A nanobody against an HTH merR-type domain

The surface covered by this nanobody combined a helical stretch, offering aromatic and charged side chains, with neighboring loops rich in arginine. It belonged to an HTH merR-type domain-containing protein from unclassified Caudoviricetes.

Target sequence: MLKDNINYLRIGEVAKRIDKTTQTIKSWYGWAEFTGDKEIQSGLPTIYRFDKRGTRYFKESDIPQLEKWYNKYISYGTMSNYLKAKKK

Starting nanobody sequence: EVQLVESGGGLVEAGGSLRLSCVASGLDFEDISMAWFRQVPGQEREFVSHIAWVFSITYYADSVKGRFTISRDNAKNAMYLQMNELKPDDTAVYYCAAEFSVFPSVRIPEEYDFWGQGTQVTVSS

Backbone model:
Amino acid sequence: MLKDNINYLRIGEVAKRIDKTTQTIKSWYGWAEFTGDKEIQSGLPTIYRFDKRGTRYFKESDIPQLEKWYNKYISYGTMSNYLKAKKK
Amino acid sequence: EVQLVESGGGLVEAGGSLRLSCVASGLDFEDISMAWFRQVPGQEREFVSHIAWVFSITYYADSVKGRFTISRDNAKNAMYLQMNELKPDDTAVYYCAAEFSVFPSVRIPEEYDFWGQGTQVTVSS
């Protein structure tokens, strides 16, 4: 979807771009929520909506931010280890 | 136009079960987080349960944990609350609510953008 010359993507389009499933991307947001950690949460791209229907959109230019995020927290097996290190 | 419609309330004896439904319209349902709240007259709305747009995440109030189960069916635009082992203290008007926050404070009524009109649940002893 183009708006003001910015391309906005649905989660399925984002998933295809990074070779993941929509469920996988949702799980990253779910994990960030579970941690309660503001640094982890702020590292994820903003999610946009444009009407009362609440349909979620991702800015195409934010895909590198999403990839950087999962490399930092996910690709090192870090999700479980990070939680253990925090020890509440 | 956004509408949330609860159903399934009624009168039940202690130890019984009920299943509440909330049907949503005017929303992109799979993108919406939803919750159940309940209210006794003269008191604040009390958090019962939340199911996130990330449907692997659910939250429960301690008072209902193990007895109530929240679920959703995105194909039917519906959220459910299965209530087992009901107690007189569960007597209240039950409201469904919807919100769009990415990282919500799930227990805070003011975080919710849309509300249903409520369905009465009465548990007799």

Every structure and binding outcome described here was predicted by computation, and none was measured. Residues are numbered sequentially along each chain, without an antibody numbering scheme. Each step mutated the baseline, meaning the best nanobody so far, and was compared with it.

The first step, p.Phe103Tyr in CDR3, was predicted to leave binding about the same. The binder's phenylalanine had rested against target Tyr29, Ala32, Glu33 and Gln41. Tyrosine kept all but Tyr29, while binder Glu30 gained a salt bridge to target Lys26. The added hydroxyl brought no evident advantage, and the baseline stayed.

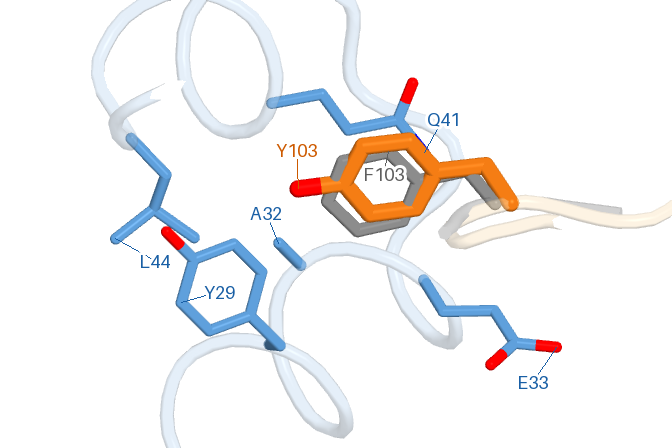
The p.Phe103Tyr site, with the old side chain gray, the new one orange, and target Tyr29, Ala32, Glu33 and Gln41 blue. Dashes in these pictures mark polar contacts in a single prediction; the description keeps to bonds found in a majority of the models.

Pairing p.Asp31Ser with p.Ser33Ile in CDR1 was strongly disfavored by the calculation. Binder Asp31 had formed a salt bridge with target Arg10 and hydrogen bonds with Arg56, which binder Ser33 only grazed. The variant could not be placed reliably and was dropped. Lost charge or added bulk could have been responsible.

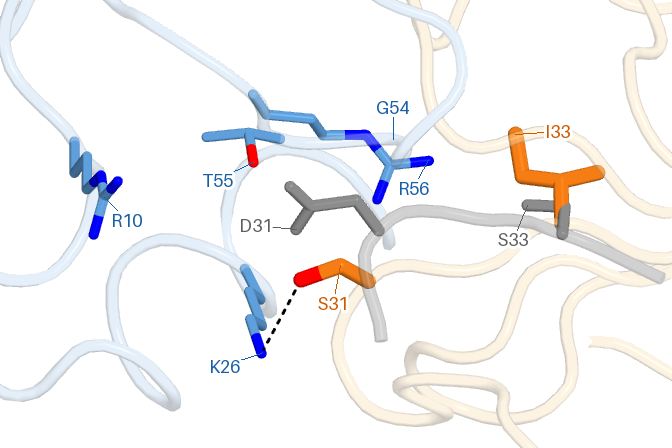
Mutations p.Asp31Ser and p.Ser33Ile beside target Arg10, Thr55 and Arg56.

With p.Trp53Asp in CDR2, the nanobody was expected to be a much weaker binder. The tryptophan had lain against target Lys26, Tyr29, Ile47 and Arg56, and no dependable pose remained with aspartate. Despite the positive charges nearby, this patch probably needed a broad ring covering its nonpolar atoms. Tryptophan stayed.

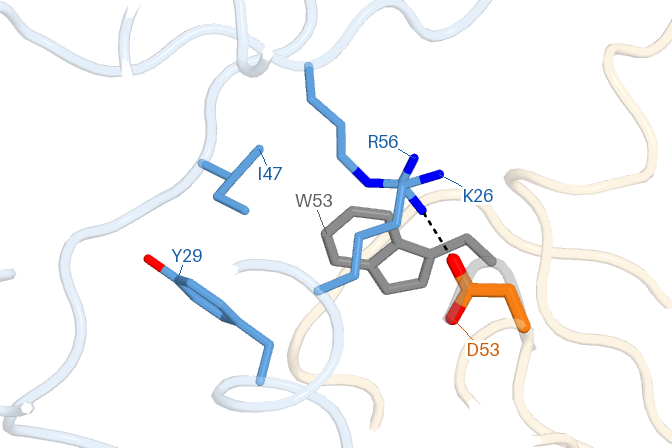
Mutation p.Trp53Asp among target Lys26, Tyr29, Ile47 and Arg56.

In CDR3, p.Phe100Pro was predicted to weaken binding greatly. Binder Phe100 had packed against target Arg49 and Gly54 and hydrogen-bonded through its backbone to Arg56. Proline lacks both the aromatic ring and a backbone NH, and it constrains the loop, any of which might explain the uncertain pose. It was discarded.

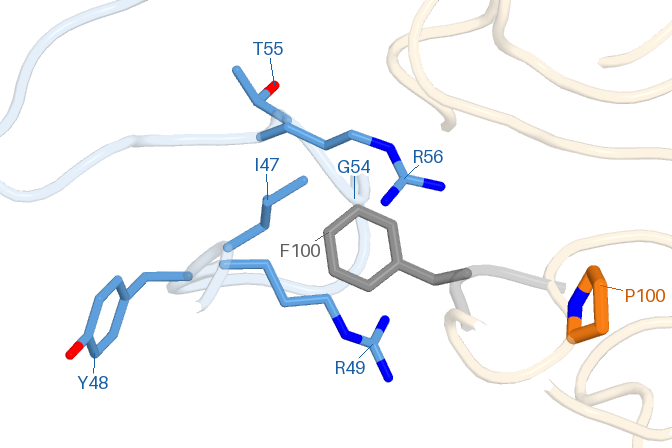
Mutation p.Phe100Pro, overlaid on the earlier pose, near target Arg49, Gly54 and Arg56.

The calculation strongly disfavored p.Leu27Ser in CDR1 combined with p.Ile57Leu in CDR2. Binder Leu27 had leaned on target Arg53, and binder Ile57 on target Gly30. Serine offers little to cover an arginine's aliphatic stem, but with no trustworthy pose, neither mutation could be singled out. Neither was kept.

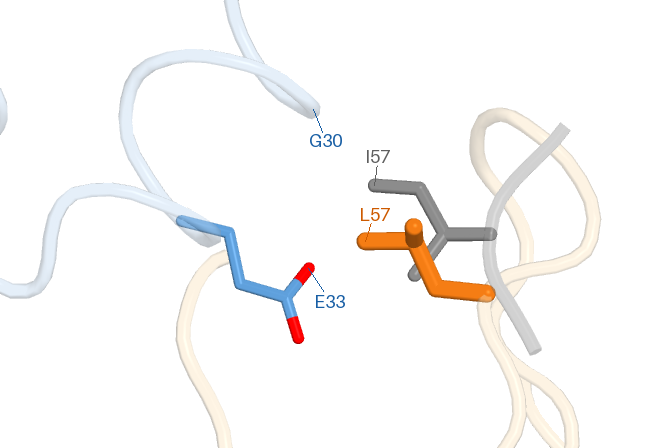
Mutation p.Ile57Leu near target Gly30 and Glu33.

Next came p.Ala52Ser and p.Ile57Asn in CDR2, together predicted to strengthen binding. Binder Ala52 had made no stable contact, whereas serine hydrogen-bonded to target Glu33. Asparagine replaced isoleucine's packing with hydrogen bonds to target Glu33 and the Gly30 backbone, and the backbone of binder Ser101 now bonded to target Arg56. Small donors seemed well matched to the helix's glutamate. The pair entered the baseline.

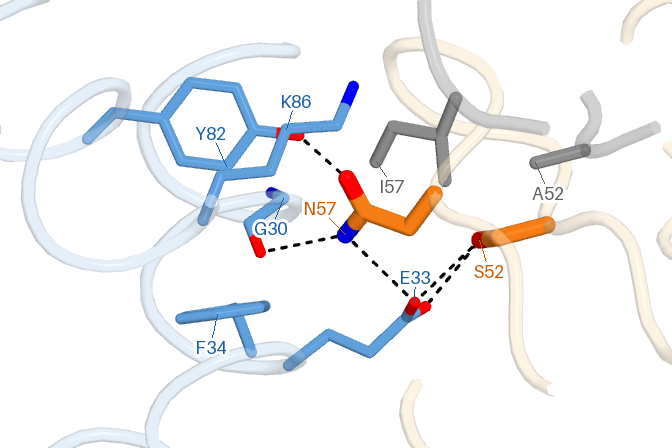
Mutations p.Ile57Asn and p.Ala52Ser near target Gly30, Glu33 and Phe34.

The CDR1 mutation p.Leu27Ile was predicted to weaken binding and was not adopted. Isoleucine packed against target Arg53 as leucine had, but binder Ser101 lost its backbone hydrogen bond to target Arg56. The local contacts did not explain how so conservative a change reached another loop.

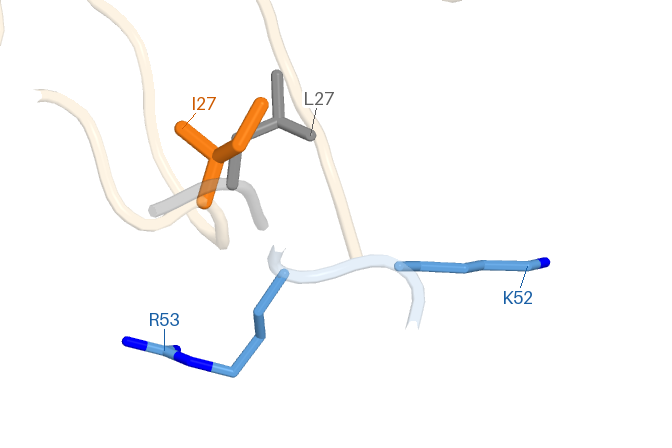
Mutation p.Leu27Ile beside target Lys52 and Arg53.

A nanobody carrying p.Asn57Val and p.Tyr59Phe in CDR2 was expected to be a weaker binder. Valine merely packed against target Gly30, and phenylalanine stayed against target Glu33 without tyrosine's hydrogen bond. Binder Ser101 also lost its bond to target Arg56. Stripping donors from around a carboxylate was a plausible cost, and the baseline was unchanged.

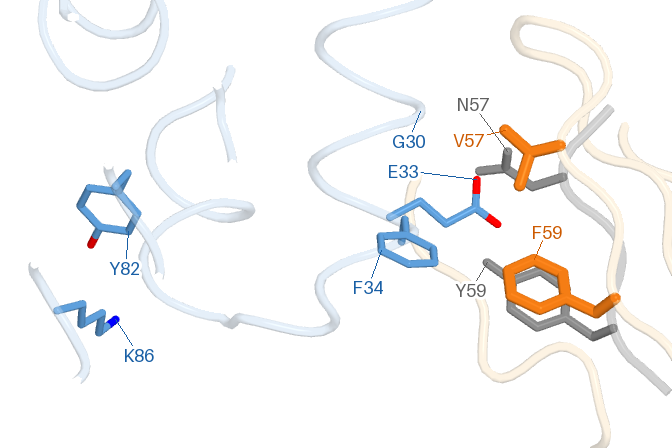
Mutations p.Asn57Val and p.Tyr59Phe near target Gly30, Glu33 and Phe34.

At the end of CDR3, p.Phe114Leu was favored by the calculation and joined the baseline. Phenylalanine had only brushed target Lys52, and leucine made no lasting target contact. However, Val2 in the binder's framework now packed against Lys52. The benefit may have been indirect, with the smaller side chain letting its neighbors settle closer.

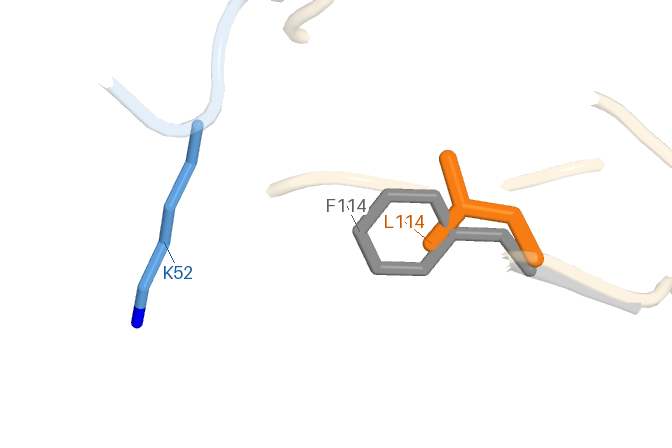
Mutation p.Phe114Leu near target Lys52.

Combining p.Leu27Ile in CDR1 with p.Val106His in CDR3 was predicted to weaken binding sharply. Isoleucine retained the packing against target Arg53, while histidine just reached target Glu33 from a position that had made no consistent contact. These small differences did not account for the large loss. Both mutations were dropped.

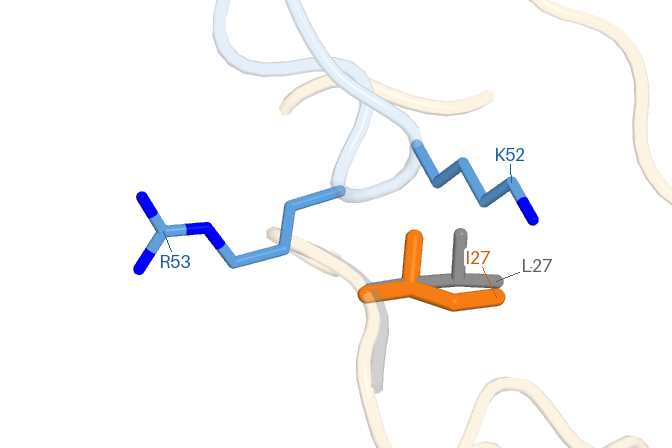
Mutation p.Leu27Ile with target Lys52 and Arg53.

The step joining p.Asn57Ile in CDR2 and p.Val102Leu in CDR3 was heavily disfavored by the calculation. In this baseline, binder Asn57 had hydrogen-bonded to target Gly30, Glu33, Tyr82 and Lys86; isoleucine only packed against Gly30. Leucine kept valine's contacts with target Tyr29 and Ile47, but binder Phe100 and Ser101 lost their backbone bonds to target Arg56. Missing polar contacts or a displaced CDR3 might have contributed, and the baseline stood.

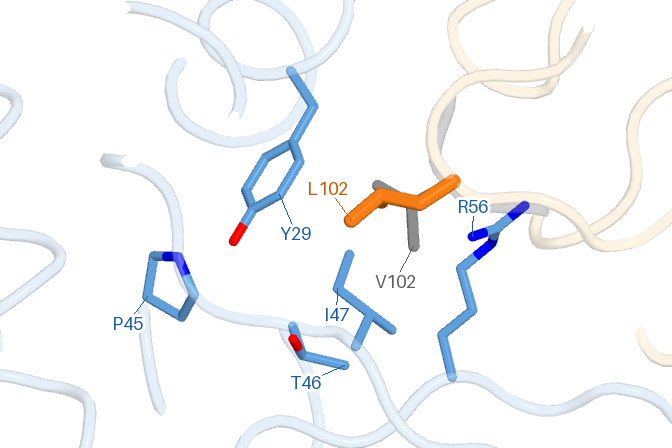
Mutation p.Val102Leu near target Tyr29, Thr46, Ile47 and Arg56.

With p.Asp28Gly in CDR1 and p.Phe100Gly in CDR3, a far weaker binder was expected. Binder Asp28 had hydrogen-bonded to target Thr55 and, backbone to backbone, to Arg53, while binder Phe100 had covered target Arg49 and Gly54. Glycines remove side chains and loosen loops, which could explain why no convincing pose emerged. Neither was retained.

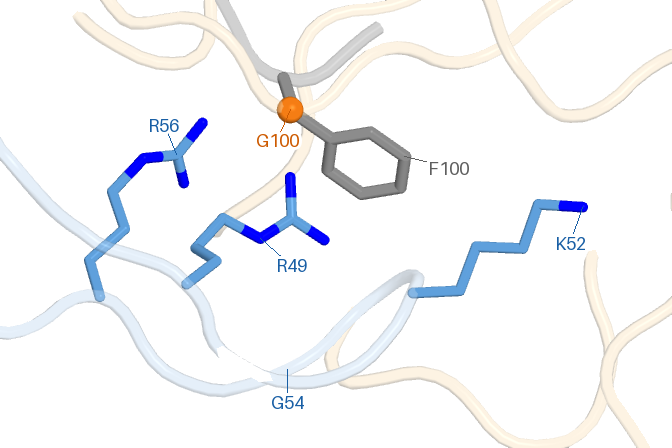
Mutation p.Phe100Gly near target Arg49, Gly54 and Arg56.

In CDR2, p.Ser52Arg with p.Asn57Ile was predicted to weaken binding severely. Arginine replaced serine's hydrogen bond to target Glu33 with a salt bridge and packing, while isoleucine gave up asparagine's hydrogen bonds for contact with target Gly30. A complementary charge was not enough to carry this pair, and it was set aside.

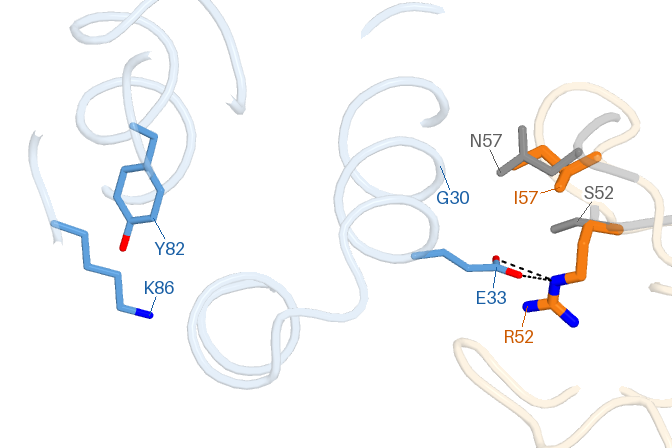
Mutations p.Asn57Ile and p.Ser52Arg near target Gly30, Glu33, Tyr82 and Lys86.

The CDR1 pair p.Leu27Ile and p.Ile32Gln was expected to give a stronger binder and became the baseline. Position 27 still packed against target Arg53. Binder Ile32 had only skimmed target Arg53 and Gly54, whereas glutamine hydrogen-bonded to the Gly54 backbone. Binder Phe100 gained packing against target Ile47, Tyr48 and Arg56. Because p.Leu27Ile alone had been disfavored on an earlier baseline, glutamine was the likelier contributor, although it was never tested alone.

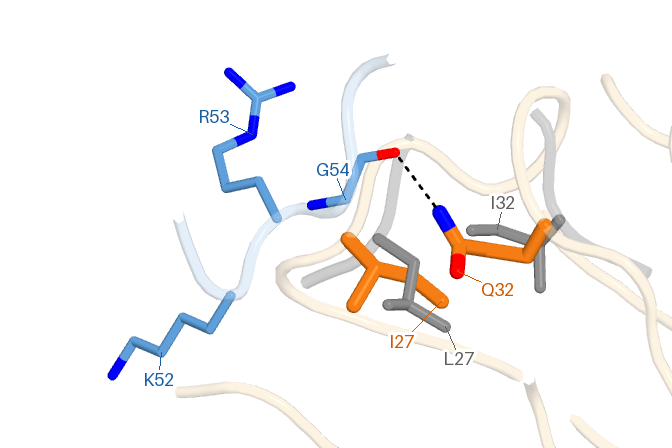
Mutations p.Leu27Ile and p.Ile32Gln beside target Lys52, Arg53 and Gly54.

Introducing p.Ile27Glu in CDR1 and p.Trp53Asp in CDR2 was strongly disfavored by the calculation. Isoleucine had rested on target Arg53, and tryptophan on target Lys26, Ile47 and Arg56. The acidic variant had no reliable placement and was dropped. Since p.Trp53Asp alone had done likewise, the step revealed little about glutamate.

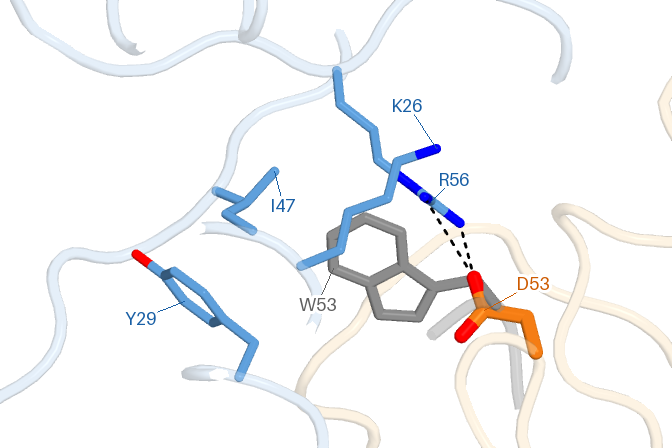
Mutation p.Trp53Asp near target Lys26, Tyr29, Ile47 and Arg56.

Weaker binding was predicted for p.Gly26His in CDR1 together with p.Phe100Leu in CDR3. Histidine, like glycine, hardly met target Arg53. Leucine packed against target Arg49 and Gly54 and made a backbone hydrogen bond to Arg49, but lost phenylalanine's packing with Ile47, Tyr48 and Arg56. Binder Asn57 gained a bond to target Tyr82. The broader aromatic ring probably fitted this loop better, and the baseline remained.

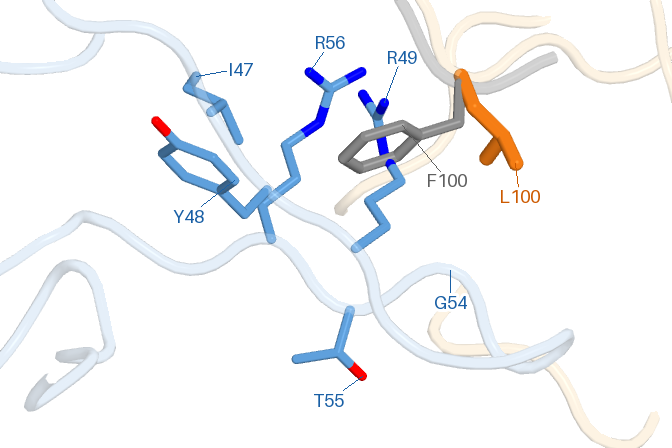
Mutation p.Phe100Leu near target Ile47, Tyr48, Arg49, Gly54 and Arg56.

The calculation disfavored p.Asp31Ser in CDR1 paired with p.Phe103Tyr in CDR3, and neither was kept. Serine preserved packing and a backbone bond with target Arg56, but the salt bridges from binder positions 31 and 28 to target Arg10 disappeared. Tyrosine again lost target Tyr29 as binder Glu30 paired with target Lys26. Tyrosine alone had earlier been neutral, so the missing aspartate was the likelier cause.

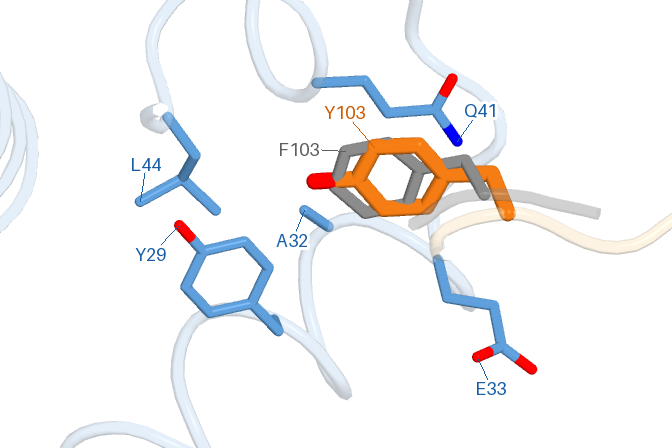
Mutation p.Phe103Tyr near target Tyr29, Ala32, Glu33 and Gln41.

Together, p.Asp31Gly in CDR1 and p.Phe100Leu in CDR3 were expected to make a much weaker binder. Glycine kept only a backbone bond to target Arg56, and leucine again lost target Ile47 and Tyr48, despite backbone bonds to Arg49 and Arg56. Binder Glu30 paired with target Lys26, but Ile27, Asp28 and Gln32 lost their respective contacts with target Arg53, Arg10 and Gly54. CDR1 appeared to have loosened broadly, and the pair was discarded.

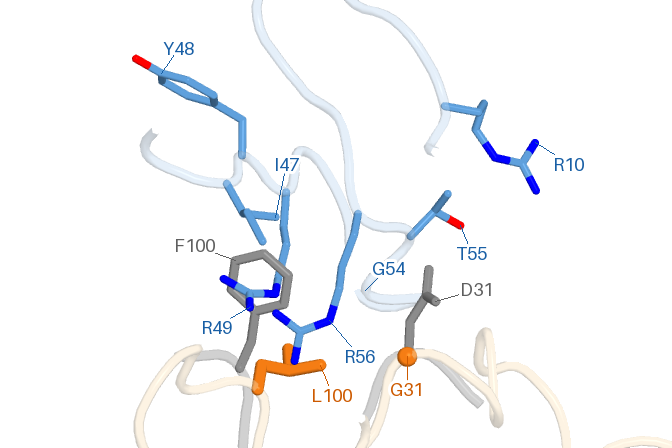
Mutations p.Phe100Leu and p.Asp31Gly near target Arg10, Ile47, Arg49 and Arg56.

The combination of p.Asn57Ile in CDR2 and p.Val102Ala in CDR3 was predicted to weaken binding greatly and was not kept. Isoleucine packed against target Glu33 and Phe34 without asparagine's hydrogen bonds. Alanine retained target Tyr29 and Ile47 but lost Thr46. Binder Asp28 left target Arg10 for Arg53, Asp31 paired with target Lys26, and Phe55 met target Trp31, suggesting that the whole nanobody had shifted.

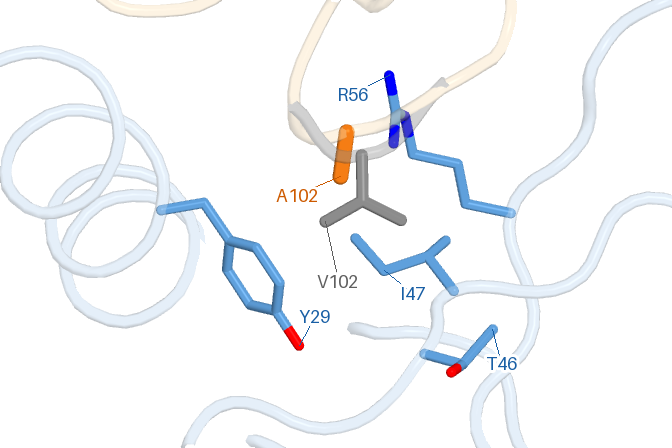
Mutation p.Val102Ala near target Tyr29, Thr46, Ile47 and Arg56.

The best design overall carried p.Leu27Ile, p.Ile32Gln, p.Ala52Ser, p.Ile57Asn and p.Phe114Leu. It was expected to be a far stronger binder than the starting nanobody, although its modelled interface was only moderately certain.

Final nanobody sequence: EVQLVESGGGLVEAGGSLRLSCVASGIDFEDQSMAWFRQVPGQEREFVSHISWVFSNTYYADSVKGRFTISRDNAKNAMYLQMNELKPDDTAVYYCAAEFSVFPSVRIPEEYDLWGQGTQVTVSS

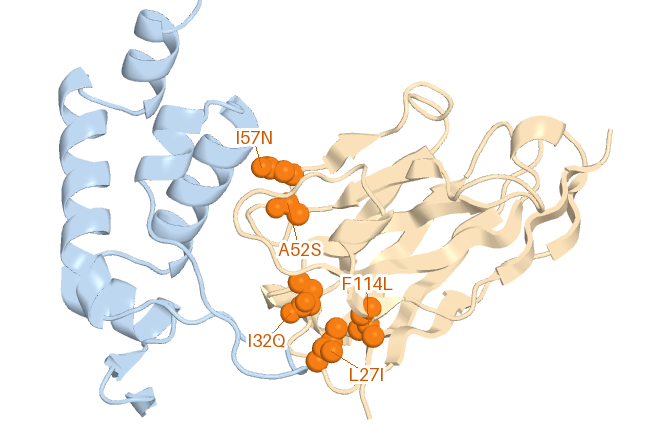
The final complex, with the target pale blue, the binder pale orange, and side chains that differ from the start as orange spheres.

Against the target's basic loops, the predictions favored binder aspartates at 28 and 31 facing Arg10, a nonpolar side chain at 27 against Arg53, and glutamine at 32 reaching the Gly54 backbone. They favored aromatic rings at 53 and 100 around target Ile47 and Arg56, with valine at 102 beside Tyr29. At the helix, they favored neutral hydrogen-bond donors at binder positions 52, 57 and 59 around target Glu33, and accepted phenylalanine or tyrosine at 103. At the periphery, leucine was preferred to phenylalanine at 114.

The clearest things to avoid were aspartate at binder position 53 and proline at 100, each strongly disfavored on its own. Variants that removed Asp31 or returned position 57 to a hydrophobic residue were also consistently disfavored, though always with a second mutation present. Overall, the calculation favored keeping the aromatic packing intact and surrounding it with well-placed polar side chains.